Side-chain replacements in a minibinder against a YqgE/AlgH family protein

The target is a YqgE/AlgH family protein from Bacteroidota: MIPTRGKVLISEPFLPDPNFSRTVILITDHEDHGTVGFVLNQKTDFAVNMLLKELPNVNSTVFQGGPVDLESFNFIHSYGHITGAIEISNNLYWNGDFKQIQDELKDGSLDANNFKFFIGYSGWAPGQLAAELAEKSWIVGELESNYILSSEKEDKDLWKHAIRGIGGEDSLLANSPLDPNLN

The starting minibinder, and first parent, is: DLEDYIESVEGGDVDLSEYEQVGDNRYRYEFEAEEDGETYHVTIVVFEIPDDPSKFLILINIRR

All structures and binding effects described here come from prediction, not from measurement.

What happens when the binder takes D24E, F47M, P50S and N61D?

Result: The variant ranks worse and is dropped. In the parent, binder Phe47 lies against target Leu51, Glu71, Phe73 and Ile119, Pro50 meets target Lys53, and Asn61 meets target Pro67. The variant cannot be placed reliably on the target. Losing an aromatic ring from a largely hydrophobic patch is a plausible cause.

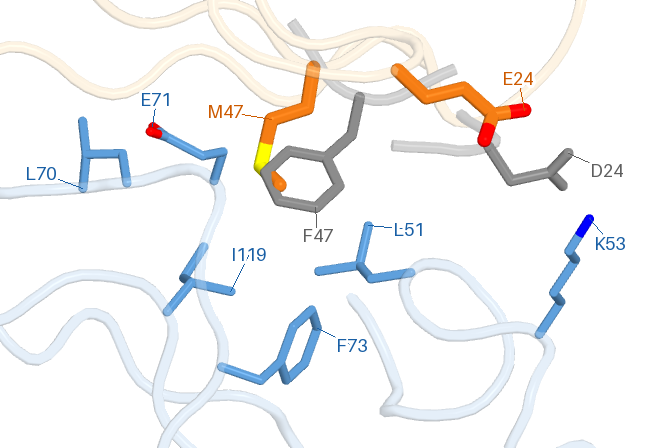
F47M and D24E are shown with old side chains in gray, new ones in orange, and target residues, including Leu51, Lys53, Phe73 and Ile119, in blue. Each close-up shows one of several predicted models, with close polar atoms joined by dashes; the text goes by what most predictions agree on, which may be fewer bonds.

How does the binder fare with R26K and L59A?

Result: The predicted effect is negative, and the parent stays. Binder Arg26 hydrogen-bonds to the backbone of target Glu71, while Leu59 rests on target Leu70 and Ile119. The new contacts are uncertain, but lysine may miss arginine's bonding geometry, and alanine offers much less hydrophobic surface.

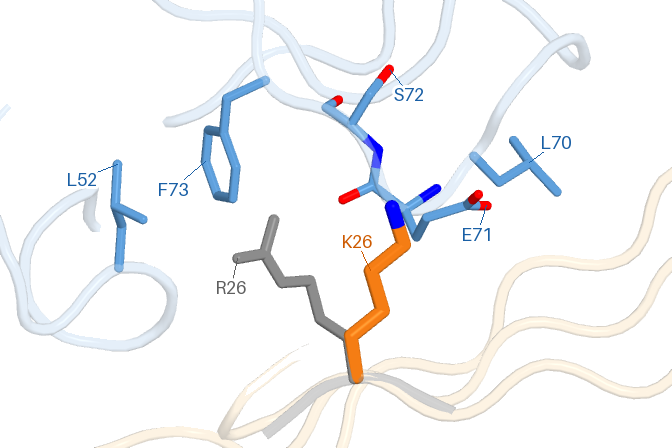
R26K, with the variant laid onto the parent's pose, appears near target Leu70, Glu71 and Phe73.

What do R28L and L57M do?

Result: The pair is predicted to be damaging and is discarded. It removes the charge behind binder Arg28's salt bridge to target Glu71, and puts a more flexible chain where binder Leu57 meets target Phe46 and Leu51. Either could matter, and no dependable complex emerges to tell them apart.

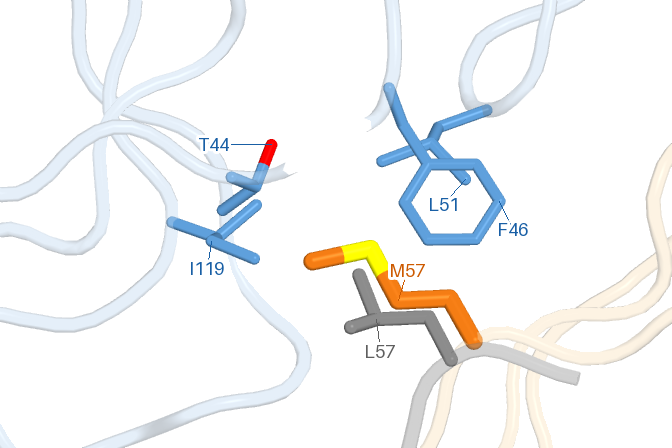
L57M is shown with target Thr44, Phe46, Leu51 and Ile119.

What follows from I49V and K55R, both at loop positions?

Result: The modelled interaction gets stronger, and this variant becomes the parent. Binder Val49 keeps isoleucine's contact with target Phe46 and adds target Met50. Binder Arg55 also reaches Phe46, whereas lysine has no steady partner. Arginine's flat guanidinium group may suit the aromatic ring, though the two replacements' effects cannot be separated.

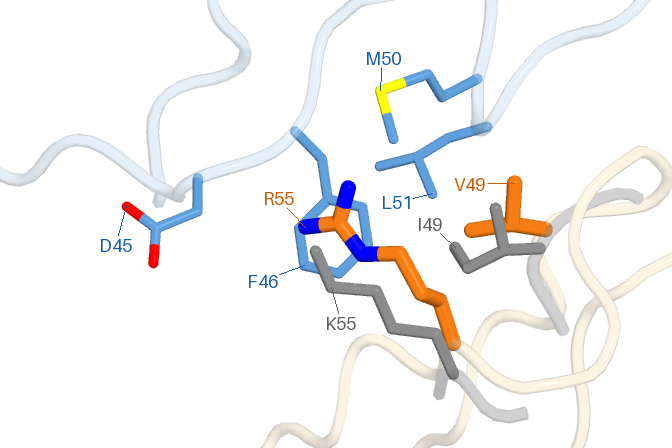
I49V and K55R appear beside target Asp45, Phe46, Met50 and Leu51.

How do P50L and I58V affect the design?

Result: The variant ranks far better, and both replacements are carried forward. In the parent, binder Pro50 only grazes target Met50. Leucine makes a backbone-to-backbone hydrogen bond with it and lies along target Met50, Leu51, Leu52 and Lys53. Unlike proline, leucine has a backbone NH to donate and lets the loop adjust, which probably helps. Binder position 58 has no steady target contact either way, but an indirect effect is possible, and neighboring Leu59 now reaches target Gln64.

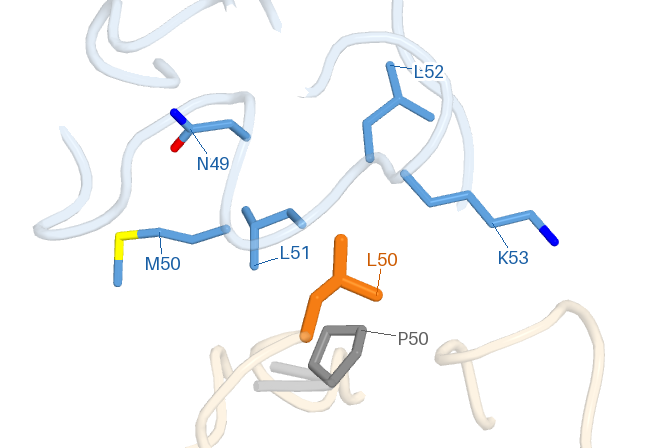
P50L is shown alongside the target stretch from Asn49 to Lys53.

What comes of combining V22H, R28H, V45S and V49L?

Result: The predicted effect is strongly negative, so the parent stands. Around target Glu71, binder His22 loses most of valine's contact, His28 trades a salt bridge for a hydrogen bond, and Ser45 adds a hydrogen bond. Binder Leu49 loses target Met50. The new polar bonds seem a poor exchange for charge pairing and nonpolar contact.

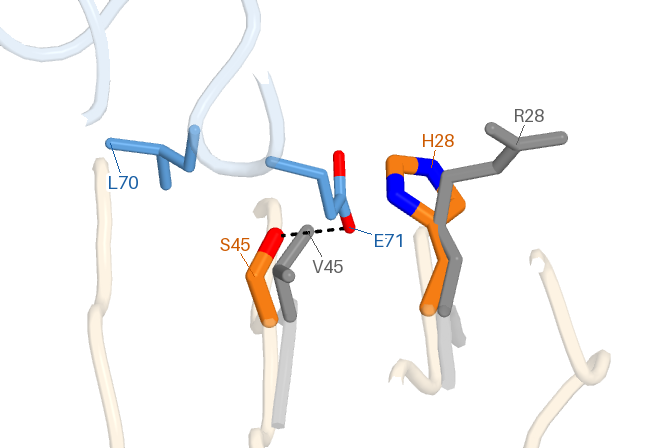
V45S and R28H are drawn with target Leu70 and Glu71.

What about E3R, E20V, Q21E and E48Q?

Result: This variant ranks better and becomes the parent. Binder position 3, in the helix, and positions 20 and 21, in the first strand, make no steady target contact before or after. Position 48 only brushes target Met50 in both designs. The contacts do not explain the gain, although the binder's reduced negative charge might contribute.

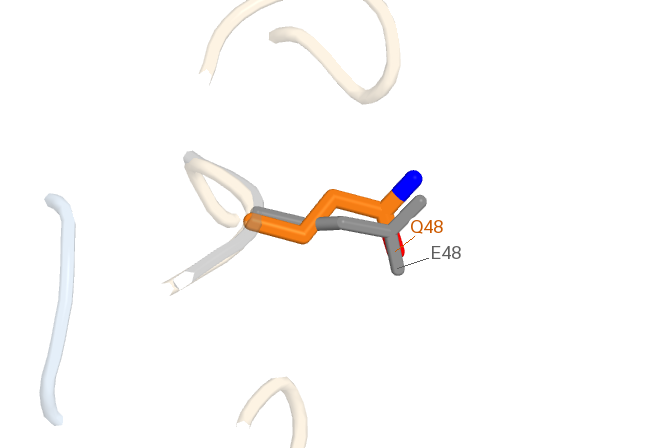
E48Q is shown with no target residue close enough to draw.

How does the parent respond to R28I and L50W?

Result: The modelled interaction gets much weaker, and neither replacement is kept. Binder Ile28 touches target Glu71 but cannot form a salt bridge. Binder Trp50 retains the backbone bond to target Met50 and adds a hydrogen bond to the backbone of target Leu51, yet no longer nestles against Met50 or Leu52. The rigid ring may follow this target loop less well than leucine does.

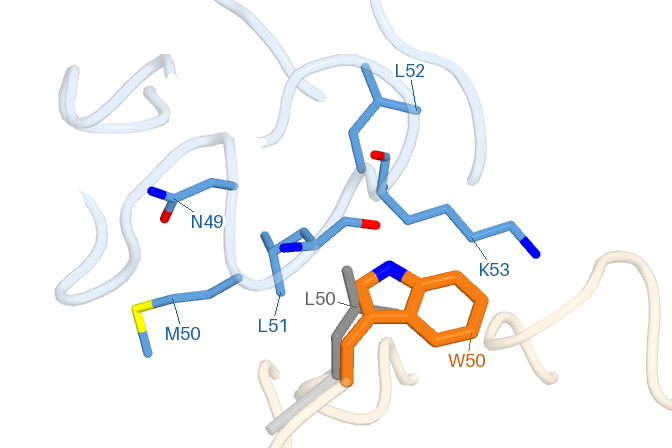
L50W appears with target Asn49, Met50, Leu51, Leu52 and Lys53.

What is the effect of R28D, F47Y, L59I and N61V?

Result: The set is predicted to be very damaging and is dropped. Binder Asp28 loses target Glu71, as might be expected of like charges. Binder Tyr47 hydrogen-bonds to the backbone of target Leu70 but keeps only Ile119 of phenylalanine's partners. Binder Ile59 loses target Ile119, while Val61 still meets target Pro67. Binder Arg26 gains a salt bridge to Glu71 but gives up its bond to that residue's backbone, and binder Val22 and Val45 lose Glu71 too, suggesting a wider disturbance.

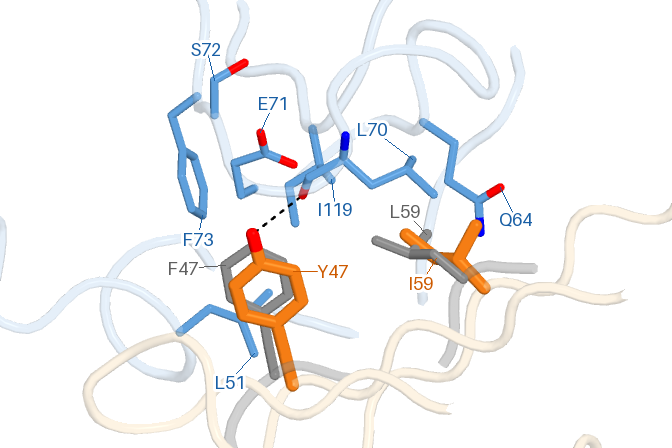
F47Y and L59I are shown among target Leu51, Gln64, Leu70, Glu71, Phe73 and Ile119.

Where do V9A, G11A, V49I and R55K lead?

Result: The variant ranks worse, leaving the parent in place. Binder helix positions 9 and 11 have no steady target contact in either form. Returning to binder Ile49 and Lys55 loses their positions' contacts with target Met50 and Phe46, respectively. This supports the value of Val49 and Arg55 as a pair, though the helix replacements could also matter.

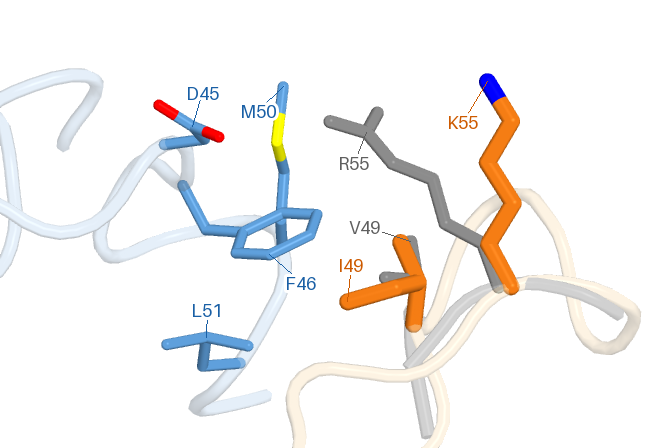
V49I and R55K are drawn beside target Asp45, Phe46, Met50 and Leu51.

What happens with D24T, L50G, F56R and L57E?

Result: A large negative effect is predicted, and the variant, which has no reliable bound position, is set aside. It removes the parent's salt bridge from binder Asp24 to target Lys53, along with the binder's Leu50 side chain. It also puts charges where binder Phe56 skims target Phe46 and where Leu57 sits against target Thr44, Phe46 and Leu51. Burying glutamate on that mostly nonpolar surface is likely to be costly.

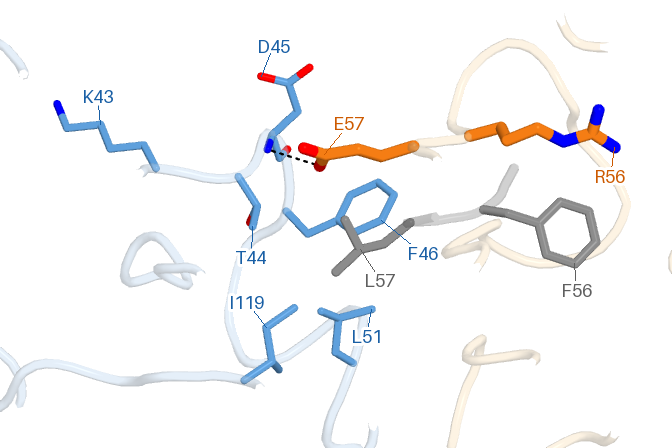
L57E and F56R appear near target Thr44, Phe46, Leu51 and Ile119.

How do D24N, R28M, V49I and F56H compare with the parent?

Result: The modelled interaction gets weaker, so the parent is retained. Binder Asn24 and Met28 still touch target Lys53 and Glu71, respectively, but without salt bridges. Here binder Ile49 keeps both target Phe46 and Met50, and His56 stays as peripheral as phenylalanine. Lost charge pairing is therefore the likeliest explanation.

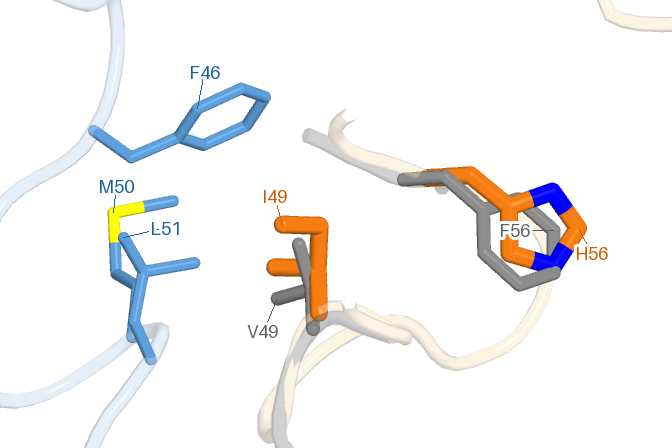
V49I and F56H are shown with target Phe46, Met50 and Leu51.

What do R26H and L57I bring?

Result: The variant ranks far worse and is not kept. Its placement is too uncertain to read contacts from. Histidine may be too short to reach the backbone of target Glu71, and isoleucine's earlier branch may fit target Phe46 and Leu51 less well than leucine's shape.

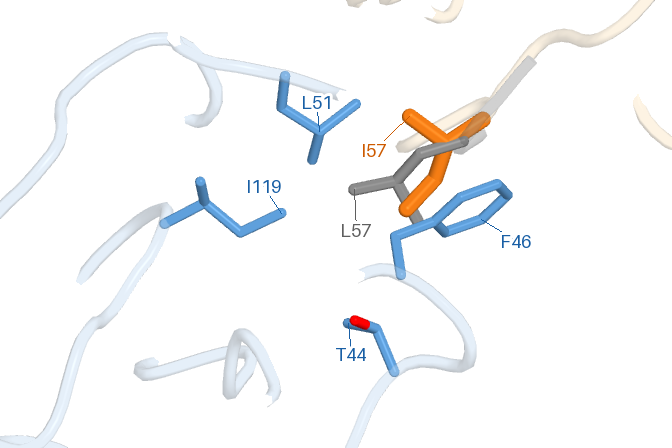
L57I is drawn with target Thr44, Phe46, Leu51 and Ile119.

How does the design fare with V45F and R55I?

Result: The pair is predicted to be highly damaging, and the parent stays. Binder Phe45 still meets target Leu70 and Glu71, and Ile55 still meets target Phe46. Binder Phe47 gains target Leu70, while Arg26 stops resting against Glu71. The larger ring may crowd its neighbors, but these shifts do not clearly explain so large a loss.

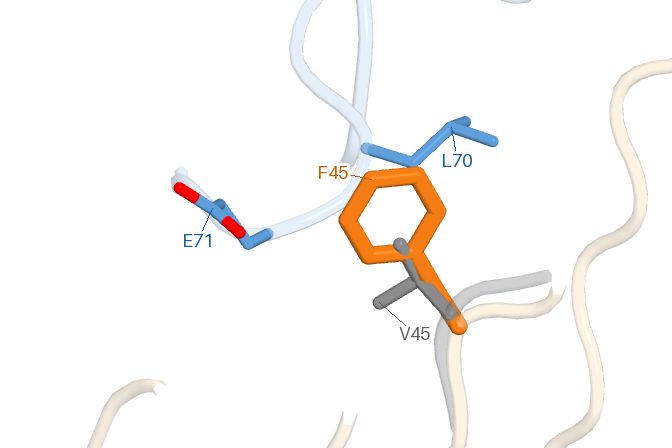
V45F appears beside target Leu70 and Glu71.

What happens when R26H is paired with F47M?

Result: The modelled interaction gets much weaker, and the variant is dropped. Binder His26 loses the bond to the backbone of target Glu71 and makes only glancing contact. Binder Met47 keeps target Phe73 and Ile119 but loses Leu51 and Glu71, and binder Arg55 leaves target Phe46. The smaller side chains appear unable to span the same surface.

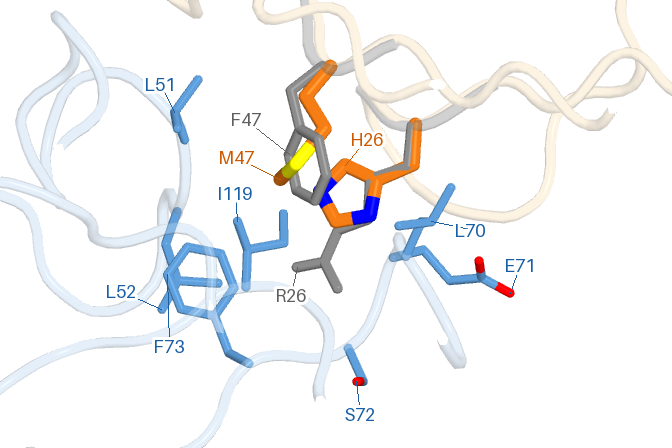
F47M and R26H are shown with target Leu51, Glu71, Phe73 and Ile119.

The best design carries E3R, E20V, Q21E, E48Q, I49V, P50L, K55R and I58V. It ranks far better than the start and has a confidently predicted interface. Its sequence is: DLRDYIESVEGGDVDLSEYVEVGDNRYRYEFEAEEDGETYHVTIVVFQVLDDPSRFLVLINIRR

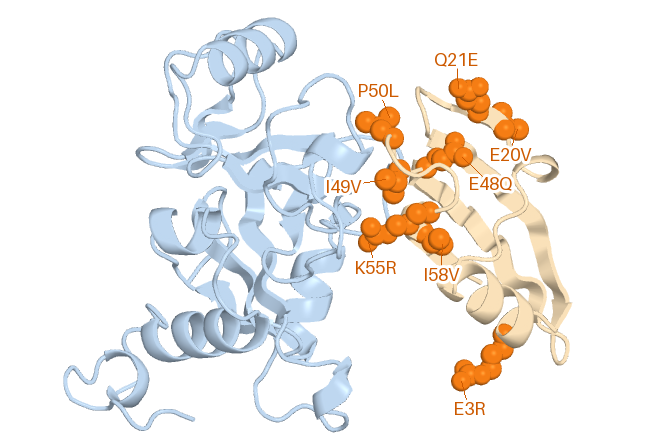
The whole final complex has the target in pale blue and the binder in pale orange, with side chains that differ from the start as orange spheres.

What does this target want from a binder?

The predictions favor a closely fitted hydrophobic face on the binder's strands: Phe47 against target Leu51, Phe73 and Ile119, Leu57 against target Phe46 and Leu51, Leu59 against target Leu70 and Ile119, and a compact Val45 beside target Leu70. In the adjoining binder loop, they favor Leu50, which bonds to the backbone of target Met50 and lies along its neighbors, together with Val49 and Arg55 at target Phe46.

They also favor specific polar partners. Target Glu71 takes a salt bridge from binder Arg28 and a backbone hydrogen bond from binder Arg26, while target Lys53 pairs with binder Asp24.

The predictions argue against removing those charges, replacing Phe47 or Leu57 even with similar residues, using serine or phenylalanine at binder position 45, or using glycine or tryptophan at binder position 50. Every variant combines replacements, so each preference for a single position remains an inference.